A phenylalanine in the C-terminal tail of the target, a DUF1508 domain-containing protein from Flavobacterium, sat at the heart of this site, just beyond the end of a strand. The binder was a nanobody, numbered here sequentially along its chain. All structures and binding effects are computed, and experiments might show something different.

Target: MGTFVISKRFDDRYKFVFTSRKGKTIFTSPSMELKMECEDSIEAIKANIEKYTYVKSRAANGKYFFKMMLEEIVIATSRKYTTPLLLEKGIDEIIRTAVKSDVLDFTMNEFVFPD

Starting nanobody: EVQLVESGGGVVQPGGSLRLSCAASGFTLREDPMYWYRQAAGIERELIASILGIGFTGYVKSVKGRFTISRDNSENTMYLQMNSLRAEDTGLYYCAKTKRGRGIINPSNPRAFDYWGQGTLVTVSS

Backbone model:
């Protein structure tokens, strides 16, 4: 089971990530001005999981990543994967687990996660 | 049944170190988010560290760089390594977890947690 984590950035904006069962980031949202935007985006992902598409690309360093899309809007960008197979497993974990995943709100100004 | 038992507290001088343990039973620690809280006398409990999965760790700014949360799956135990201890770190230290499926959880709010240990006392005295 994965986990959504909402956090506050240094610039007072908000983001969320979706993590794997083992705690590795699968994707990261863009920055958002309001915490409510993160909450609403997470609920939309859960309610409409089958509507999202995954646009796959190669990074400059040769690694693979995807953008999670709703129509033409980028909802989130994945971490970099070393192989296409690992990227596909990341997408599969989203599809299988995101709807039932917990949401943790760590938006305290004093609480810090590593990048 | 889920049980959490903290240990490793004691009396230490400023600048000293302690390692706290949270032994878990009734669930597999490696998959669940786990948390350390502390409580100074007369103050509400405060969240100080969290670990999600194997290595997604977070800290309150006042302990970042001094405290390290980790887990040992073979011992079903979470740890808090506390270095460079200060008088302000004195308090009762708890580990905590929530049940899955609780909707949006704010881990900075002690009422979010279903399971607590009894606590282990850390005293930093000059």
């Amino acid at each position: 089971m994965g986990t959504f984590v909402i956090s506050k950035r240094f610039d007072d904006r908000y983001k969320f990530v979706f993590t794997s069962r083992k705690g590795k980031t699968i994707f990261t949202s863009p920055s958002m001005e309001l915490k409510m935007e993160c909450e609403d985006s997470i609920e939309a992902i859960k309610a409409n999981i089958e509507k999202y598409t995954y646009v796959k690309s190669r990074a400059a360093n040769g690694k693979y990543f995807f953008k999670m899309m709703l129509e033409e809007i980028v909802i989130a960008t994945s971490r970099k994967y070393t192989t296409p197979l690992l990227l596909e497993k990341g997408i599969d974990e989203i599809i299988r687990t995101a709807v039932k995943s917990d949401v943790l709100d760590f938006t305290m100004n004093e609480f810090v996660f590593p990048d | 049944e889920v049980q959490l038992v903290e240990s490793g507290g004691g009396v230490v001088q400023p600048g000293g170190s302690l390692r706290l343990s949270c032994a878990a039973s009734g669930f597999t620690l490696r998959e669940d988010p786990m948390y350390w809280y502390r409580q100074a006398a007369g103050i509400e409990r405060e969240l100080i560290a969290s670990i999600l999965g194997i290595g997604f760790t977070g800290y309150v700014k006042s302990v970042k760089g001094r405290f390290t949360i980790s887990r040992d799956n073979s011992e079903n135990t979470m740890y808090l390594q506390m270095n460079s201890l200060r008088a302000e770190d004195t308090g009762l230290y708890y580990c905590a977890k929530t049940k899955r499926g609780r909707g949006i959880i704010n881990p900075s709010n002690p009422r979010a947690f279903d399971y607590w240990g009894q606590g282990t006392l850390v005293t930093v005295s000059s």

In this initial baseline, binder Tyr35, Leu47, Ser50 and Pro107 surrounded that phenylalanine, Phe106. CDR3 paired its backbone with target Val103 and Asp105, while CDR2 reached from the target's Lys22 loop to its tail.

The first step, Leu52→Met + Arg100→Asn, was predicted to weaken binding. Leu52 in CDR2 had rested on target Leu104, and Arg100 in CDR3 had formed a salt bridge with target Asp102. The variant could not be placed reliably, so its contacts offered no explanation.

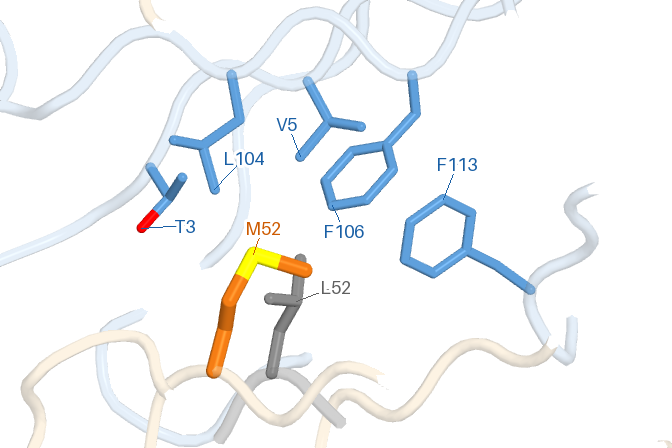
Leu52→Met near target Leu104 and Phe106, with the old side chain gray, the new one orange and target residues blue. These views use one predicted model apiece and draw its polar contacts as dashes; a bond that most other predictions lack is treated as absent in the text.

Gly58→Leu, in CDR2, was also predicted to impair binding. The glycine had only grazed target Phe111, Val112 and Phe113. Leucine's shape may have fitted poorly there, but the modelled complex was too uncertain to tell.

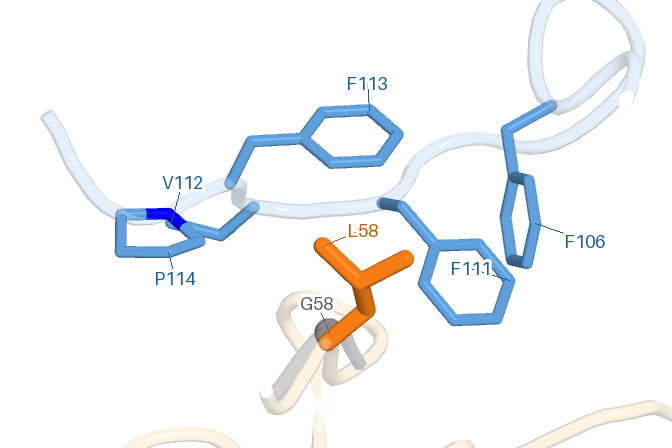
Gly58→Leu beside target Phe106, Phe111, Val112 and Phe113.

With Gly53→Leu, predicted binding was weaker. This CDR2 position went from skimming the target loop to pressing against its Arg21 and Gly23, and binder Leu52 reached target Phe113. Binder Glu31, however, lost its packing against Arg21, suggesting that the added bulk disturbed its surroundings.

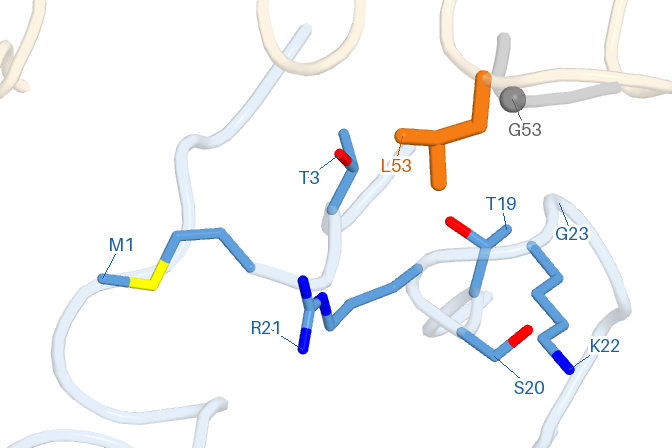
Gly53→Leu beside target Arg21, Lys22 and Gly23.

Arg100→His left predicted binding about the same. A hydrogen bond replaced the salt bridge to target Asp102, so the charge pair seemed dispensable. The baseline kept arginine.

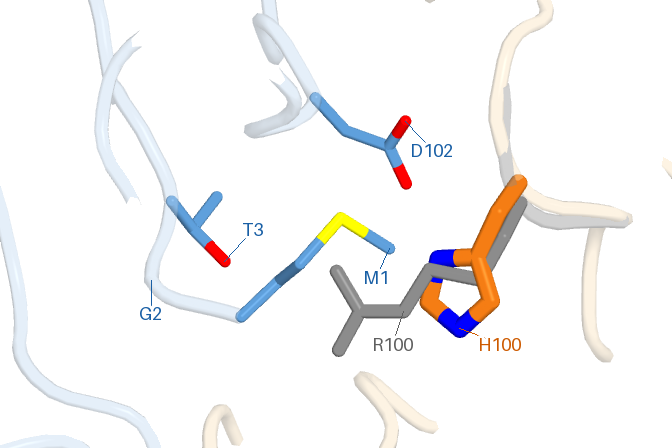
Arg100→His near target Met1 and Asp102.

Leu52→Met + Ser108→Arg was predicted to weaken binding greatly. The original residues had touched target Leu104 and Met108, respectively. A long, charged side chain in CDR3 might sit badly beside that methionine, but no dependable complex emerged, and neither substitution could be singled out.

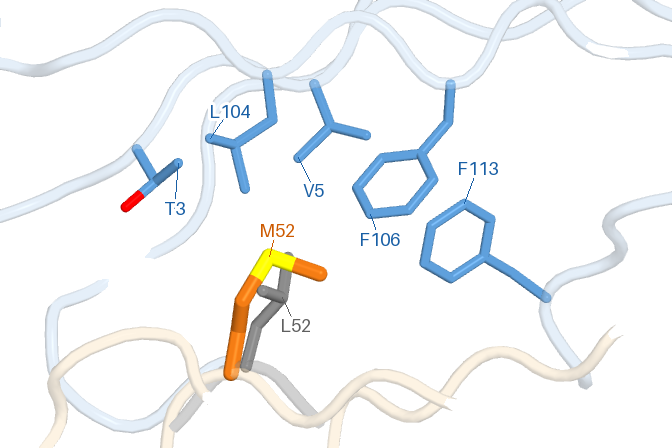
Leu52→Met with target Thr3, Val5, Leu104 and Phe106.

Predicted binding hardly changed with Ile54→Trp, which was not retained. This CDR2 position kept its backbone hydrogen bond to target Lys22, and the indole added contact with that lysine to no evident benefit.

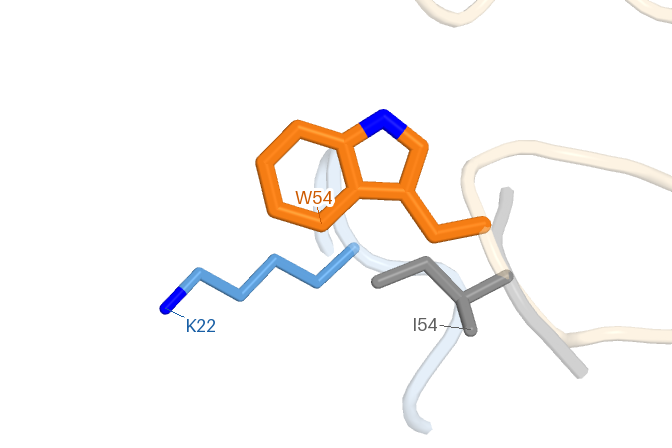
Ile54→Trp beside target Lys22.

Tyr59→Leu, also in CDR2, made little difference to predicted binding and was set aside. Its main-chain hydrogen bond with target Val112 needed no aromatic ring and survived. Elsewhere, binder Lys61 gained a salt bridge to target Glu110 but left Val112, while CDR3 gained hydrogen bonds to target Asp102 and lost contact with Glu39.

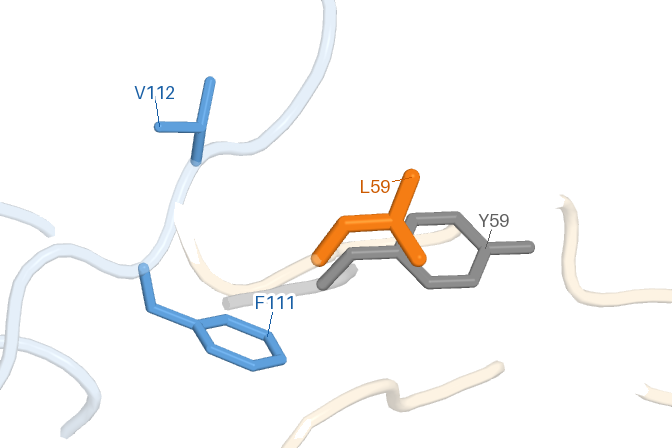
Tyr59→Leu beside target Phe111 and Val112.

The next step, Ile54→Val + Gly58→Ala, was predicted to impair binding. Valine preserved the backbone bond to target Lys22, and alanine's methyl met target Phe111 and Phe113. Meanwhile binder Pro33, Ser50 and Lys61 lost their packing against target Leu104, Phe111 and Glu110, respectively, which may have outweighed the gain.

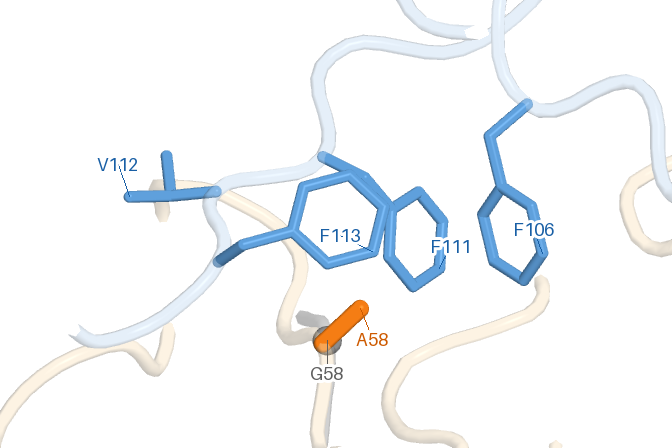
Gly58→Ala near target Phe106, Phe111 and Phe113.

Predicted binding was much weaker with Gly58→Ala + Arg100→Asn. The pair added a methyl beside the target's tail and removed the charge that had paired with target Asp102. Without a trustworthy model of the complex, the cause remained unclear.

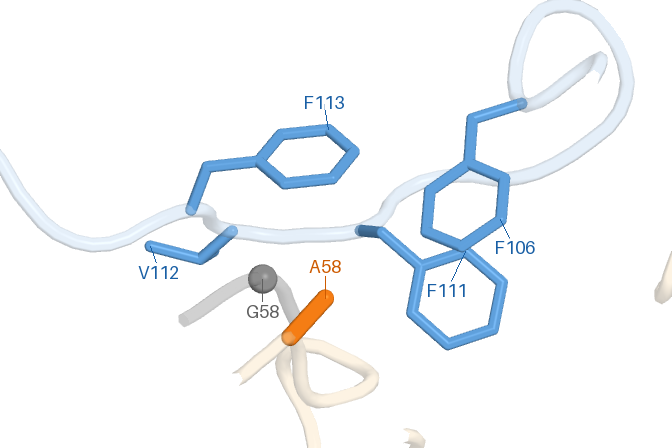
Gly58→Ala with target Phe111, Val112 and Phe113.

Thr57→Asn + Gly101→Ala had no appreciable effect on predicted binding. Either side chain at CDR2 position 57 merely brushed the target's tail, while CDR3 position 101 lost its backbone hydrogen bond to target Asp102. New contacts, including a salt bridge from binder Lys61 to target Glu110, may have compensated. The starting design remained the baseline.

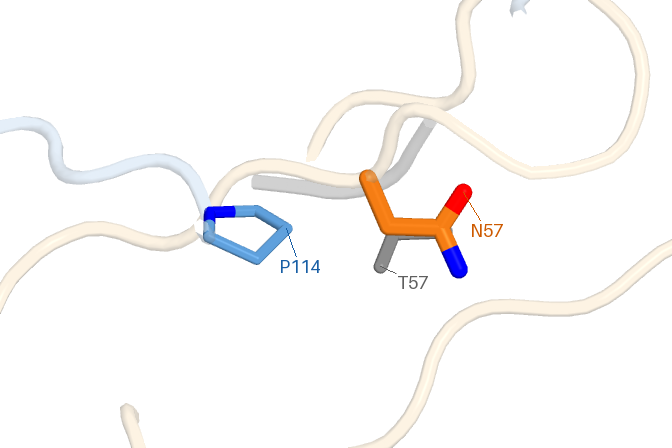
Thr57→Asn beside target Pro114.

Leu52→Ile + Lys99→His was predicted to strengthen binding, and both entered the baseline. Isoleucine kept the contact with target Leu104 and added Thr3, perhaps because it branches closer to the backbone. CDR3 position 99 stayed at the fringe of target Asp102, but the backbone of binder Arg102 and Gly103 gained hydrogen bonds to that aspartate, and Gly103 also paired with target Val103. Either substitution could have been responsible.

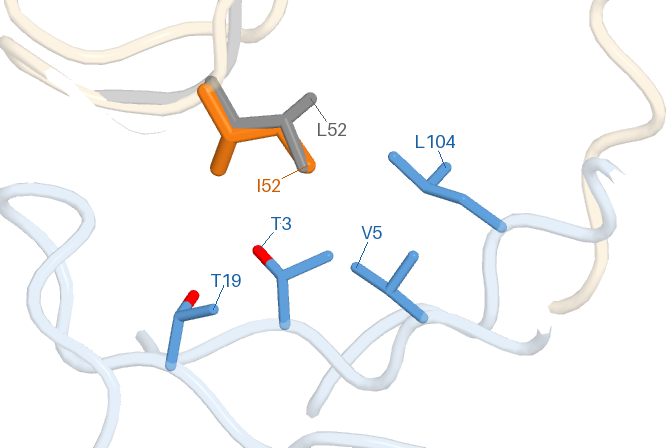
Leu52→Ile among target Thr3, Val5, Thr19 and Leu104.

On that background, Gly58→Ile was predicted to improve binding greatly and was carried forward. Where glycine had scarcely reached the tail, isoleucine nestled against target Phe106, Phe111 and Phe113, probably filling a hydrophobic hollow among the rings. Its neighbours adjusted: binder Val60 met Phe111 as Ser50 left it, and binder Phe56 traded target Phe113 for Pro114. Leucine's result on the earlier baseline suggested that shape mattered as well as hydrophobicity.

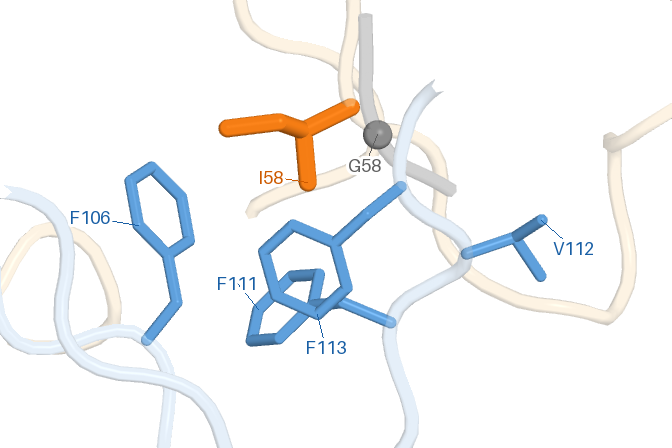
Gly58→Ile among target Phe106, Phe111 and Phe113.

With Ile54→Leu + Pro107→Val, predicted binding was stronger, and the pair joined the baseline. Leu54 lay against target Arg21 and Lys22, its backbone hydrogen bond moving from the lysine to the arginine. In CDR3, Val107 stayed on target Phe106 and gained a main-chain bond with Asp105, plausibly through the amide hydrogen that proline lacks. Some contacts went, including binder Leu47's with Phe106, and the share of each substitution was unresolved.

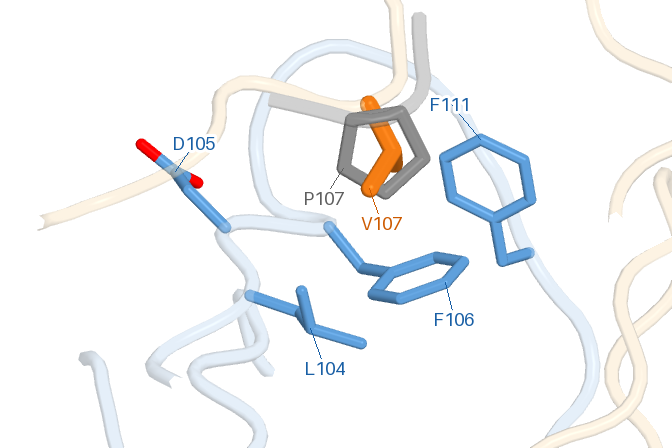
Pro107→Val beside target Leu104, Asp105 and Phe106.

Glu31→Leu + Phe56→Tyr left predicted binding essentially unchanged, and the baseline stood. Leucine in CDR1 leaned on target Arg21 as glutamate had, although binder Leu54 no longer packed there. In CDR2, tyrosine's ring covered target Thr19, Gly23 and Pro114 just as phenylalanine's did.

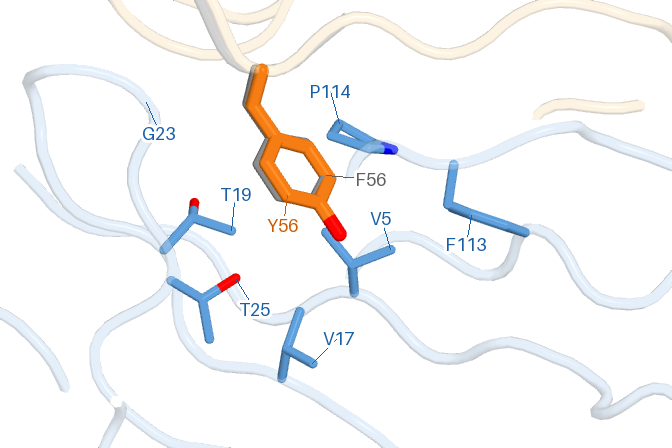
Phe56→Tyr near target Thr19, Gly23 and Pro114.

Ile52→Met + Phe56→Tyr was predicted to weaken binding. Both positions kept their partners, but binder Arg100 lost contact with target Met1, and binder Gly101 lost its hydrogen bond to target Asp102. Since tyrosine had been tolerated in the previous pair, the flexible methionine was the likelier cause, though it was never tested alone.

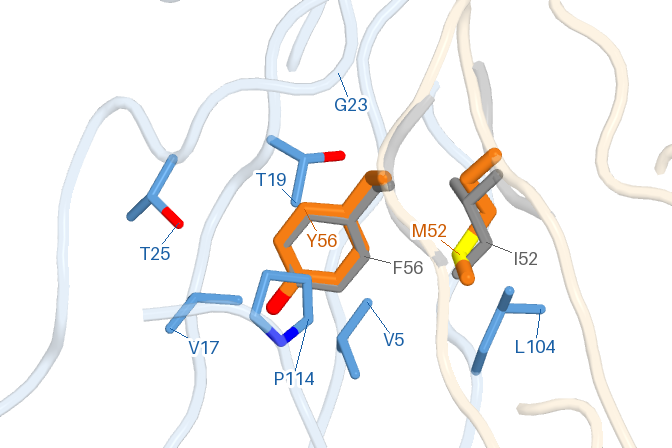
Ile52→Met + Phe56→Tyr with target Thr19, Gly23, Leu104 and Pro114.

For Ile58→Met + Arg100→Lys, predicted binding was far weaker. Methionine still reached target Phe106 and Phe113 but missed Phe111, and lysine only grazed target Met1, where arginine had rested. A poorer fit among the aromatic rings was a plausible cause, although lysine may have contributed.

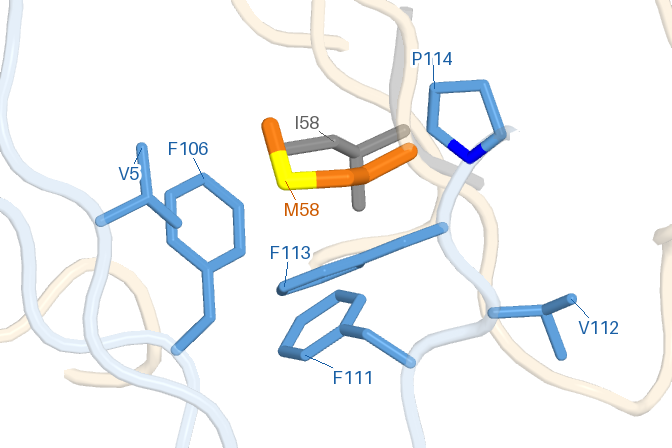
Ile58→Met among target Phe106, Phe111 and Phe113.

The best design of the series carried Leu52→Ile + Ile54→Leu + Gly58→Ile + Lys99→His + Pro107→Val. Its interface was modelled with confidence, and its predicted binding was much stronger than that of the starting nanobody.

Final nanobody: EVQLVESGGGVVQPGGSLRLSCAASGFTLREDPMYWYRQAAGIERELIASIIGLGFTIYVKSVKGRFTISRDNSENTMYLQMNSLRAEDTGLYYCAKTHRGRGIINVSNPRAFDYWGQGTLVTVSS

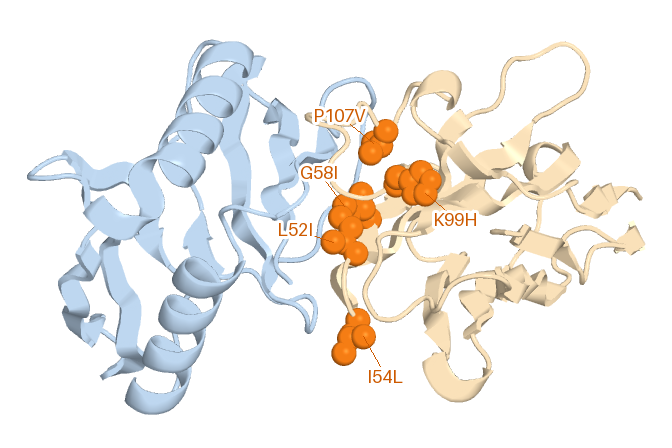
The final complex, with the target pale blue, the binder pale orange and side chains that differ from the start as orange spheres.

Against this target, the predictions favored closely fitted hydrophobic side chains supported by backbone pairing. The clearest preference was for isoleucine at binder position 58, among target Phe106, Phe111 and Phe113. Binder Ile52 over target Leu104 was favored together with His99, as was Leu54 on the target's Arg21 loop together with Val107, whose backbone could bond to target Asp105. Main-chain bonds from binder Ile105 and Tyr59 held the target's strand and tail, and an aromatic ring at binder position 56 covered target Thr19 and Pro114.

Binder positions 31, 57 and 59 appeared tolerant of the changes tried, and position 100 accepted histidine. The predictions disfavored leucine at 53 or 58, along with every combination containing methionine at 52, alanine or methionine at 58, asparagine or lysine at 100, or arginine at 108. Extra hydrophobic contact alone did not ensure stronger predicted binding, since even leucine and isoleucine were apparently not interchangeable.